# Antibody substitutions against an FCP1 homology domain

The target is an FCP1 homology domain-containing protein from Selenomonas ruminantium, and the sequence here may cover just one domain of it.

Target sequence: MKVIFLDVDGVLNSAQDGYSIRLKTDSHLKLLQYIVKETGAKIVLSSSWRIGFTPASKNLLARFKEYGLELMDCTPELSSVCRGDEIRKWLNDTECIVENFVILDDEANMAEFTEKNLVQTDTNVGLQEKEATKCIKMLNA

The binder is an antibody Fv, starting from these heavy and light chains: VH: QVQLQESGAELVRPGASVKLSCKASGYIFTNSAINWVKQRPGQGLEWIGNIDPKDGDTNYNQKFKDKATLTVDKSSNTAYIQLSSPTSEDSAVYYCTREGIVKSYWGQGTTLTVSA VL: DIQLTQSPALMSASPGEKVTMTCSASSSVLFIYWYQQKPRSSPKPWIYLTSNLQSGVPARFSGSGSGTSYSLTISSMEAEDAATYYCQQNEDDPWTFGGGTKLELK

Predicted complex (target, then binder):
Amino acid sequence: MKVIFLDVDGVLNSAQDGYSIRLKTDSHLKLLQYIVKETGAKIVLSSSWRIGFTPASKNLLARFKEYGLELMDCTPELSSVCRGDEIRKWLNDTECIVENFVILDDEANMAEFTEKNLVQTDTNVGLQEKEATKCIKMLNA
Amino acid sequence: QVQLQESGAELVRPGASVKLSCKASGYIFTNSAINWVKQRPGQGLEWIGNIDPKDGDTNYNQKFKDKATLTVDKSSNTAYIQLSSPTSEDSAVYYCTREGIVKSYWGQGTTLTVSA
Amino acid sequence: DIQLTQSPALMSASPGEKVTMTCSASSSVLFIYWYQQKPRSSPKPWIYLTSNLQSGVPARFSGSGSGTSYSLTISSMEAEDAATYYCQQNEDDPWTFGGGTKLELK
Repeated sequence: MKVIFLDVDGVLNSAQDGYSIRLKTDSHLKLLQYIVKETGAKIVLSSSWRIGFTPASKNLLARFKEYGLELMDCTPELSSVCRGDEIRKWLNDTECIVENFVILDDEANMAEFTEKNLVQTDTNVGLQEKEATKCIKMLNA
Repeated sequence: QVQLQESGAELVRPGASVKLSCKASGYIFTNSAINWVKQRPGQGLEWIGNIDPKDGDTNYNQKFKDKATLTVDKSSNTAYIQLSSPTSEDSAVYYCTREGIVKSYWGQGTTLTVSA
Repeated sequence: DIQLTQSPALMSASPGEKVTMTCSASSSVLFIYWYQQKPRSSPKPWIYLTSNLQSGVPARFSGSGSGTSYSLTISSMEAEDAATYYCQQNEDDPWTFGGGTKLELK
């Protein structure tokens, strides 16, 4: 399978929309939908939005359903300072064969995955066409 | 690994207040609410409420708001449910849970018996 | 309050039979969660977000539905599948569970 490790803040929202917990900027969701359509990738949530049932997490699930997006899984919660450590644990623990994956995130440090798997967004504008194109290329490689 | 370890079985007299515990490990305790669920013998599951360990904020099912008091001790990573004025209707297994949108973790349950 | 009605309350199936049980919501929900419970054990998370299997759940299980109508299906009954299954919504407070479907081996 192909996997997208997805952050939310700075990806599906941005500084431009005030880091909207309603995810009011449709273009980010449309681009994510496009990546999934072109790759068949499964989404694993790596964001702090995965923790608990909050207004933010409920809004995420509602917006996903609106775009026909499915959340397959979340990364485990570790007492770590790096999202890369949580992604590594998910990859080690999964029963699925992961043939390709990307990390779609506005943060720079993803441990050993930074160089080969990170598609970093600009938190000021969120997910744009250039990051979507890069995700599709990396997932279909 | 996320674990929720509940206190042992309790036998109490009607009216004798009781406090059950749920010790959490394997994650940052203040990151996620602890929920409590009641199951009477041979019956289904009822959500009692939850508590946010970060600030102690609680949400109760209105059915239980005058019966149950939820608290936490952040220093010991432990959540508590206190049942006031127990009756035979309170005899049940009580579960604590930690819920996420994908992952759900359940304690082993504490059996409370309120003997007449 | 969102009420969940499970049907049937009790059913039996022989090994190899297809099993389908339903969960109806009193108002529309986005997702349903399913739990498996065996006697003297806590409920085990089984299906999340309507259709996704928890780790270790056999591939013969599936979940489907939308709006007010949801189902859990076992493509080919096995003896270990005998249990009580509960559906849950956690979209609105109070969180509610269905009354359960007890599945017995015939």

Residues are numbered sequentially along each chain, not by an antibody scheme. The site on the target combines loop residues, including I51 to F53, L71 to C74 and E77, with a helix carrying S57, K58, L61, A62 and K65.

Each variant is compared with the reference, the best design so far. All structures and effects on binding come from a model that predicts and scores interfaces, so nothing here is measured.

## Heavy V102I

Heavy V102, in CDR-H3, rests against target L71, D73 and C74. With isoleucine there, the design ranks about the same, and the reference stays. The larger side chain touches the same residues while its neighbours' contacts shift, so the extra carbon seems to offer no net benefit.

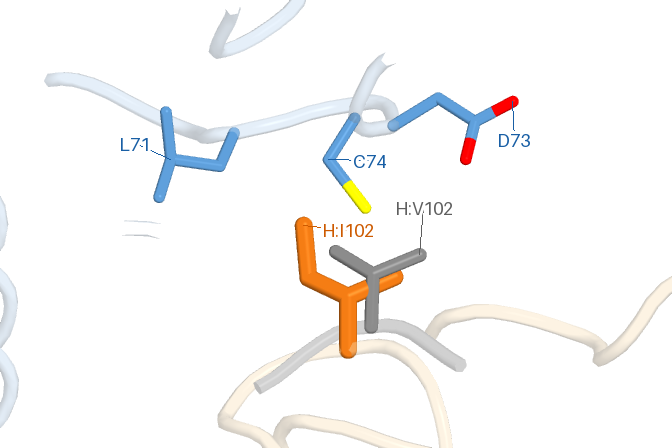
Heavy V102I, with the old side chain in gray, the new one in orange, and target L71, D73 and C74 in blue. Throughout, dashed lines are the polar contacts of just the one model drawn; a bond that most other predictions lack is treated as absent in the text.

## Light F31I

In CDR-L1, light F31 lies against L61 and K65 of the target helix. Isoleucine makes the design less likely to bind, by the model, and is dropped. It only grazes target F53 and L61 and loses K65, which suggests that a short, branched side chain covers this helix less well than a ring.

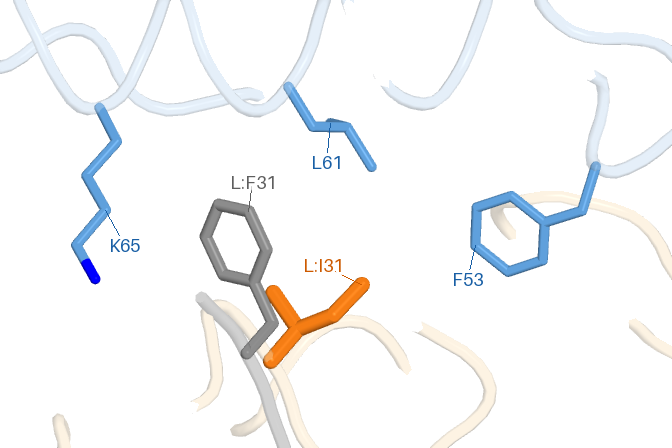
Light F31I with target F53, L61 and K65.

## Heavy I101S

Heavy I101, in CDR-H3, sits among target F53, L61, L71 and C74. The serine variant ranks far worse and is discarded. The model can no longer place the antibody with confidence, probably because a small polar side chain cannot fill this hydrophobic patch.

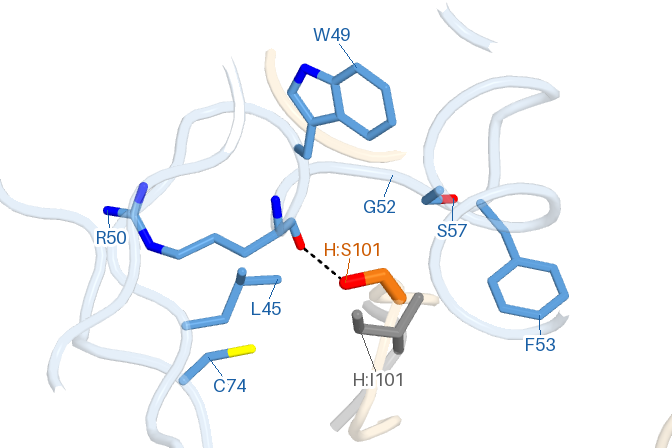
Heavy I101S amid target residues including W49, F53, S57 and C74.

## Heavy E99Y

Heavy E99, also in CDR-H3, only brushes target G52 and F53. With tyrosine the design ranks far better and becomes the reference.

The tyrosine itself touches those residues just as lightly. Elsewhere, heavy I101 trades target L71 and C74 for S57, heavy V102 loses target L71, and the backbone of light N90 gains a hydrogen bond to target K58. These shifts do not clearly explain so large a gain, though removing a charge beside a hydrophobic surface may help.

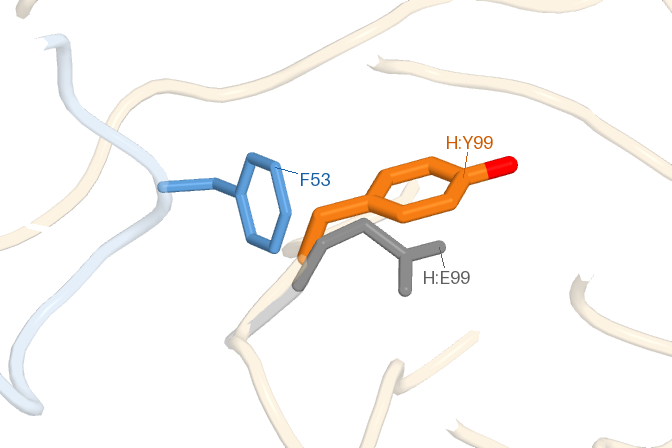
Heavy E99Y beside target F53.

## Heavy R98G

At the base of CDR-H3, heavy R98 forms a salt bridge with target E77. By the model, a glycine here leaves the antibody far less likely to bind, so arginine stays. Glycine makes no lasting contact with the target. The lost charge pair is the likely cause, perhaps along with a looser loop.

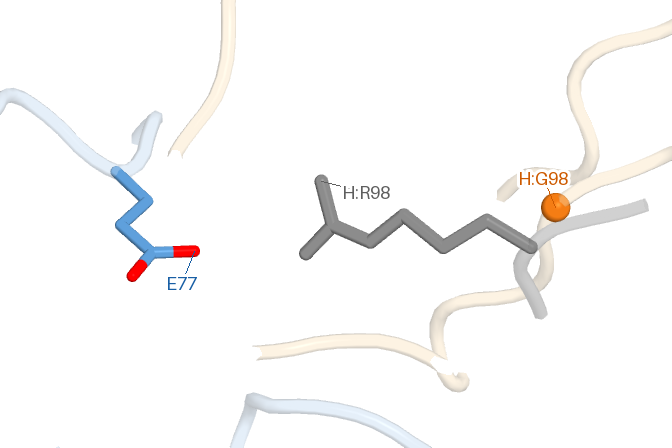
Heavy R98G with target E77.

## Light Y48I

Light Y48, a framework residue, leans on target M72 and hydrogen bonds to its backbone. Isoleucine leaves the ranking essentially unchanged and is not adopted. It has no stable target contact, but heavy N31, Y99 and I101 gain contacts with target G52, F53 and L45, respectively. Either these compensate or the tyrosine contributes little.

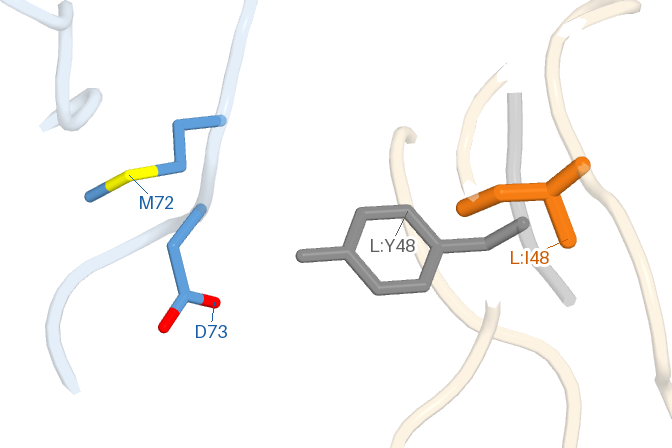
Light Y48I near target M72 and D73.

## Light F31Y

This substitution adds a hydroxyl to light F31, whose ring contacts target L61 and K65. The variant ranks better and becomes the reference, keeping heavy E99Y. Tyrosine preserves both contacts and adds a hydrogen bond to the backbone of target L61. Together with the isoleucine result, this suggests that the ring supplies the fit and the hydroxyl secures it.

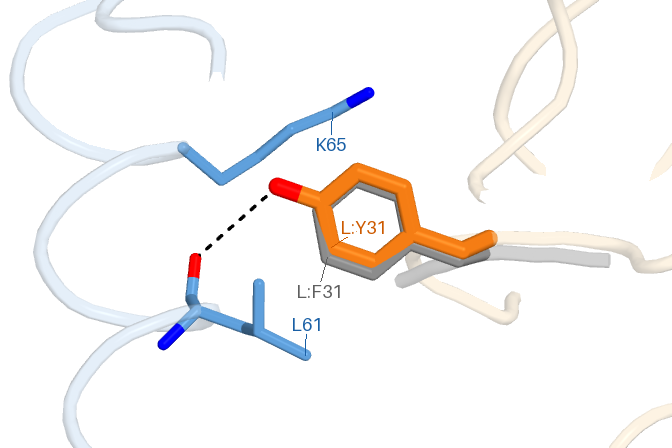
Light F31Y with target L61 and K65.

## Heavy V102T

Heavy V102 now touches target D73 and C74. Threonine, similar in shape but polar, is about as likely to bind, by the model, and valine is retained. The contacts are unchanged. As with isoleucine, the position appears tolerant of modest changes to a branched side chain.

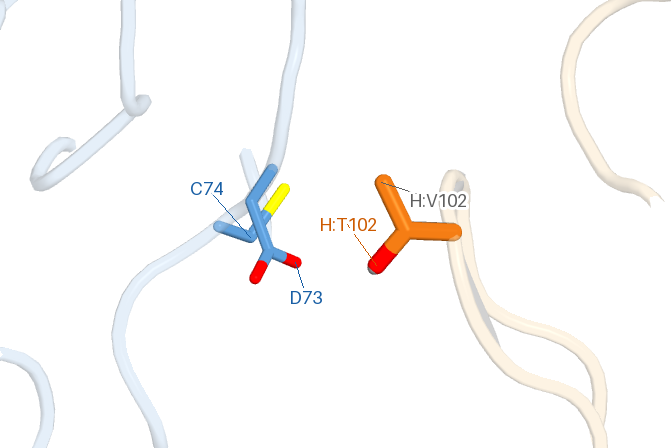
Heavy V102T beside target D73 and C74.

## Heavy I101P

In the current reference, heavy I101 nestles against target F53, S57 and L61. Proline ranks worse and is set aside. It keeps target S57 and L61 but exchanges F53 for R50, and new polar contacts from heavy R98, Y99 and K103 do not make up the difference. Proline probably preserves some nonpolar packing, unlike serine, while constraining the loop.

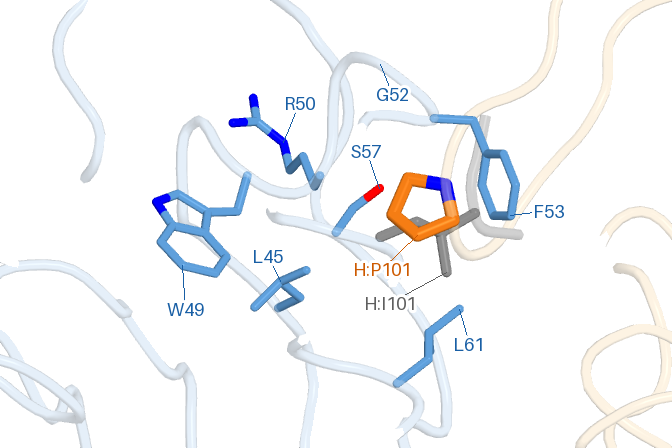
Heavy I101P amid target residues including R50, F53, S57 and L61.

## Light N90D

Light N90, in CDR-L3, lies against target F53. Changing it to aspartate gives a far worse ranking, so asparagine remains. The aspartate loses that contact, although its backbone hydrogen bonds to target K58. Since the two side chains are nearly the same size, the likely problem is a negative charge beside the target's aromatic ring.

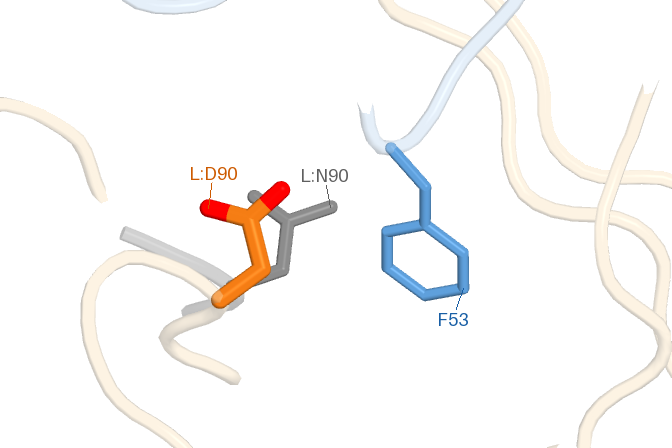
Light N90D with target F53.

## Heavy D57G

Heavy D57, in CDR-H2, has no consistent contact with the target. The glycine variant ranks roughly level with the reference and is not carried forward. Glycine makes no contact either, so the position presumably lies too far away to matter much.

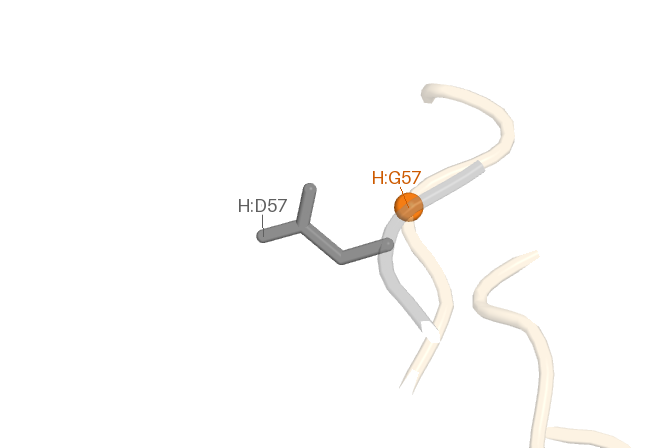
Heavy D57G, with no target residue near enough to be drawn.

## Light Y33F

Light Y33, in CDR-L1, only skims target F53 in the reference. Removing its hydroxyl makes little difference to the ranking, and tyrosine stays. Phenylalanine holds no steady contact, while heavy CDR-H3 gains some and loses another. The hydroxyl appears dispensable.

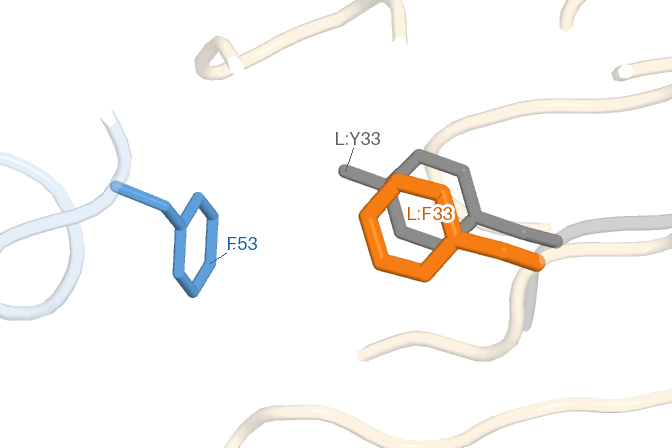
Light Y33F near target F53.

## Heavy G100H

Heavy G100, in CDR-H3, makes glancing contact with target G52 and F53. The model rates the histidine variant less likely to bind, and glycine is kept. Histidine reaches target I51 and hydrogen bonds to target E77. Its neighbours gain backbone hydrogen bonds, though heavy I101 loses target S57. The contacts alone do not explain the drop, but glycine may allow a loop shape that seats heavy I101 better.

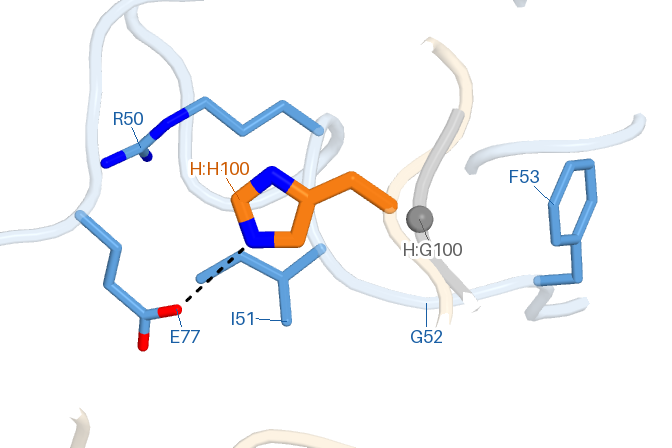
Heavy G100H with target R50, I51, G52, F53 and E77.

## Heavy I101K

Lysine replaces heavy I101, which contacts target F53, S57 and L61. This variant ranks far worse and is rejected. As with serine, the model finds no reliable binding arrangement. Lysine has a long nonpolar stem, but burying its charged tip here is probably too costly.

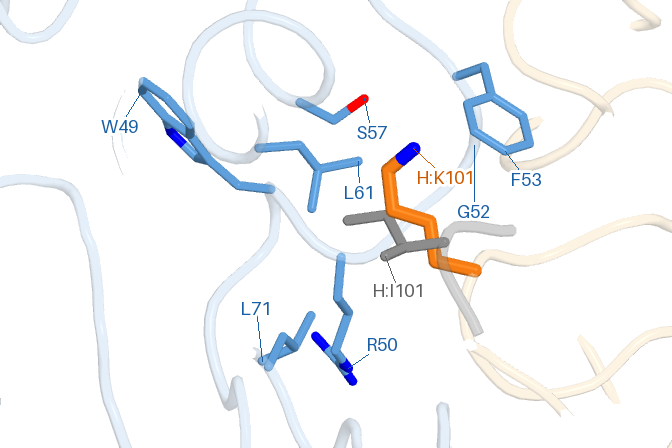
Heavy I101K amid target residues including F53, S57, L61 and L71.

## The final design: heavy E99Y and light F31Y

The best design carries heavy E99Y and light F31Y. By the model, it is far more likely to bind than the starting antibody, and its interface is predicted with confidence.

Final sequences: VH: QVQLQESGAELVRPGASVKLSCKASGYIFTNSAINWVKQRPGQGLEWIGNIDPKDGDTNYNQKFKDKATLTVDKSSNTAYIQLSSPTSEDSAVYYCTRYGIVKSYWGQGTTLTVSA VL: DIQLTQSPALMSASPGEKVTMTCSASSSVLYIYWYQQKPRSSPKPWIYLTSNLQSGVPARFSGSGSGTSYSLTISSMEAEDAATYYCQQNEDDPWTFGGGTKLELK

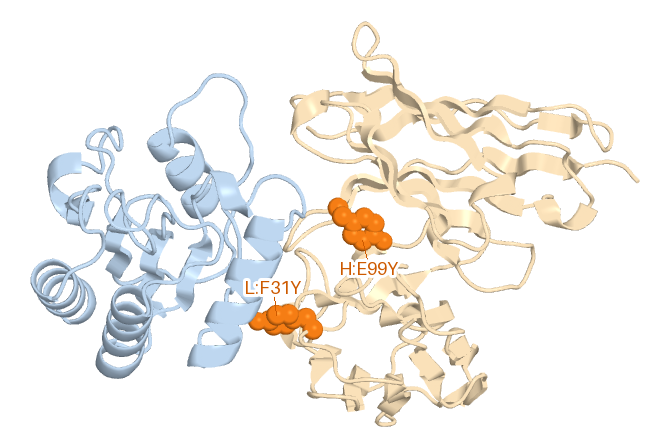
The whole final complex, with the target in pale blue, the antibody in pale orange, and heavy E99Y and light F31Y as orange spheres.

## What this target wants from a binder

The predictions favor a hydrophobic centre supported by well-placed polar contacts. Heavy 101 needs a nonpolar side chain against target F53 and L61, with isoleucine the best of those tried. Heavy 98 favors arginine, paired with target E77. Light 31 favors an aromatic ring along target L61 and K65, preferably tyrosine for its hydrogen bond to the helix backbone.

Near target F53, the predictions prefer neutral residues to acidic ones: tyrosine over glutamate at heavy 99, and asparagine over aspartate at light 90. Heavy 57, heavy 102, light 33 and light 48 tolerate the substitutions tried, without gain.

The changes to avoid, by the model, are serine, lysine or proline at heavy 101, negative charge beside target F53, loss of the heavy R98 salt bridge or the light 31 ring, and histidine in place of heavy G100, even though it adds contacts.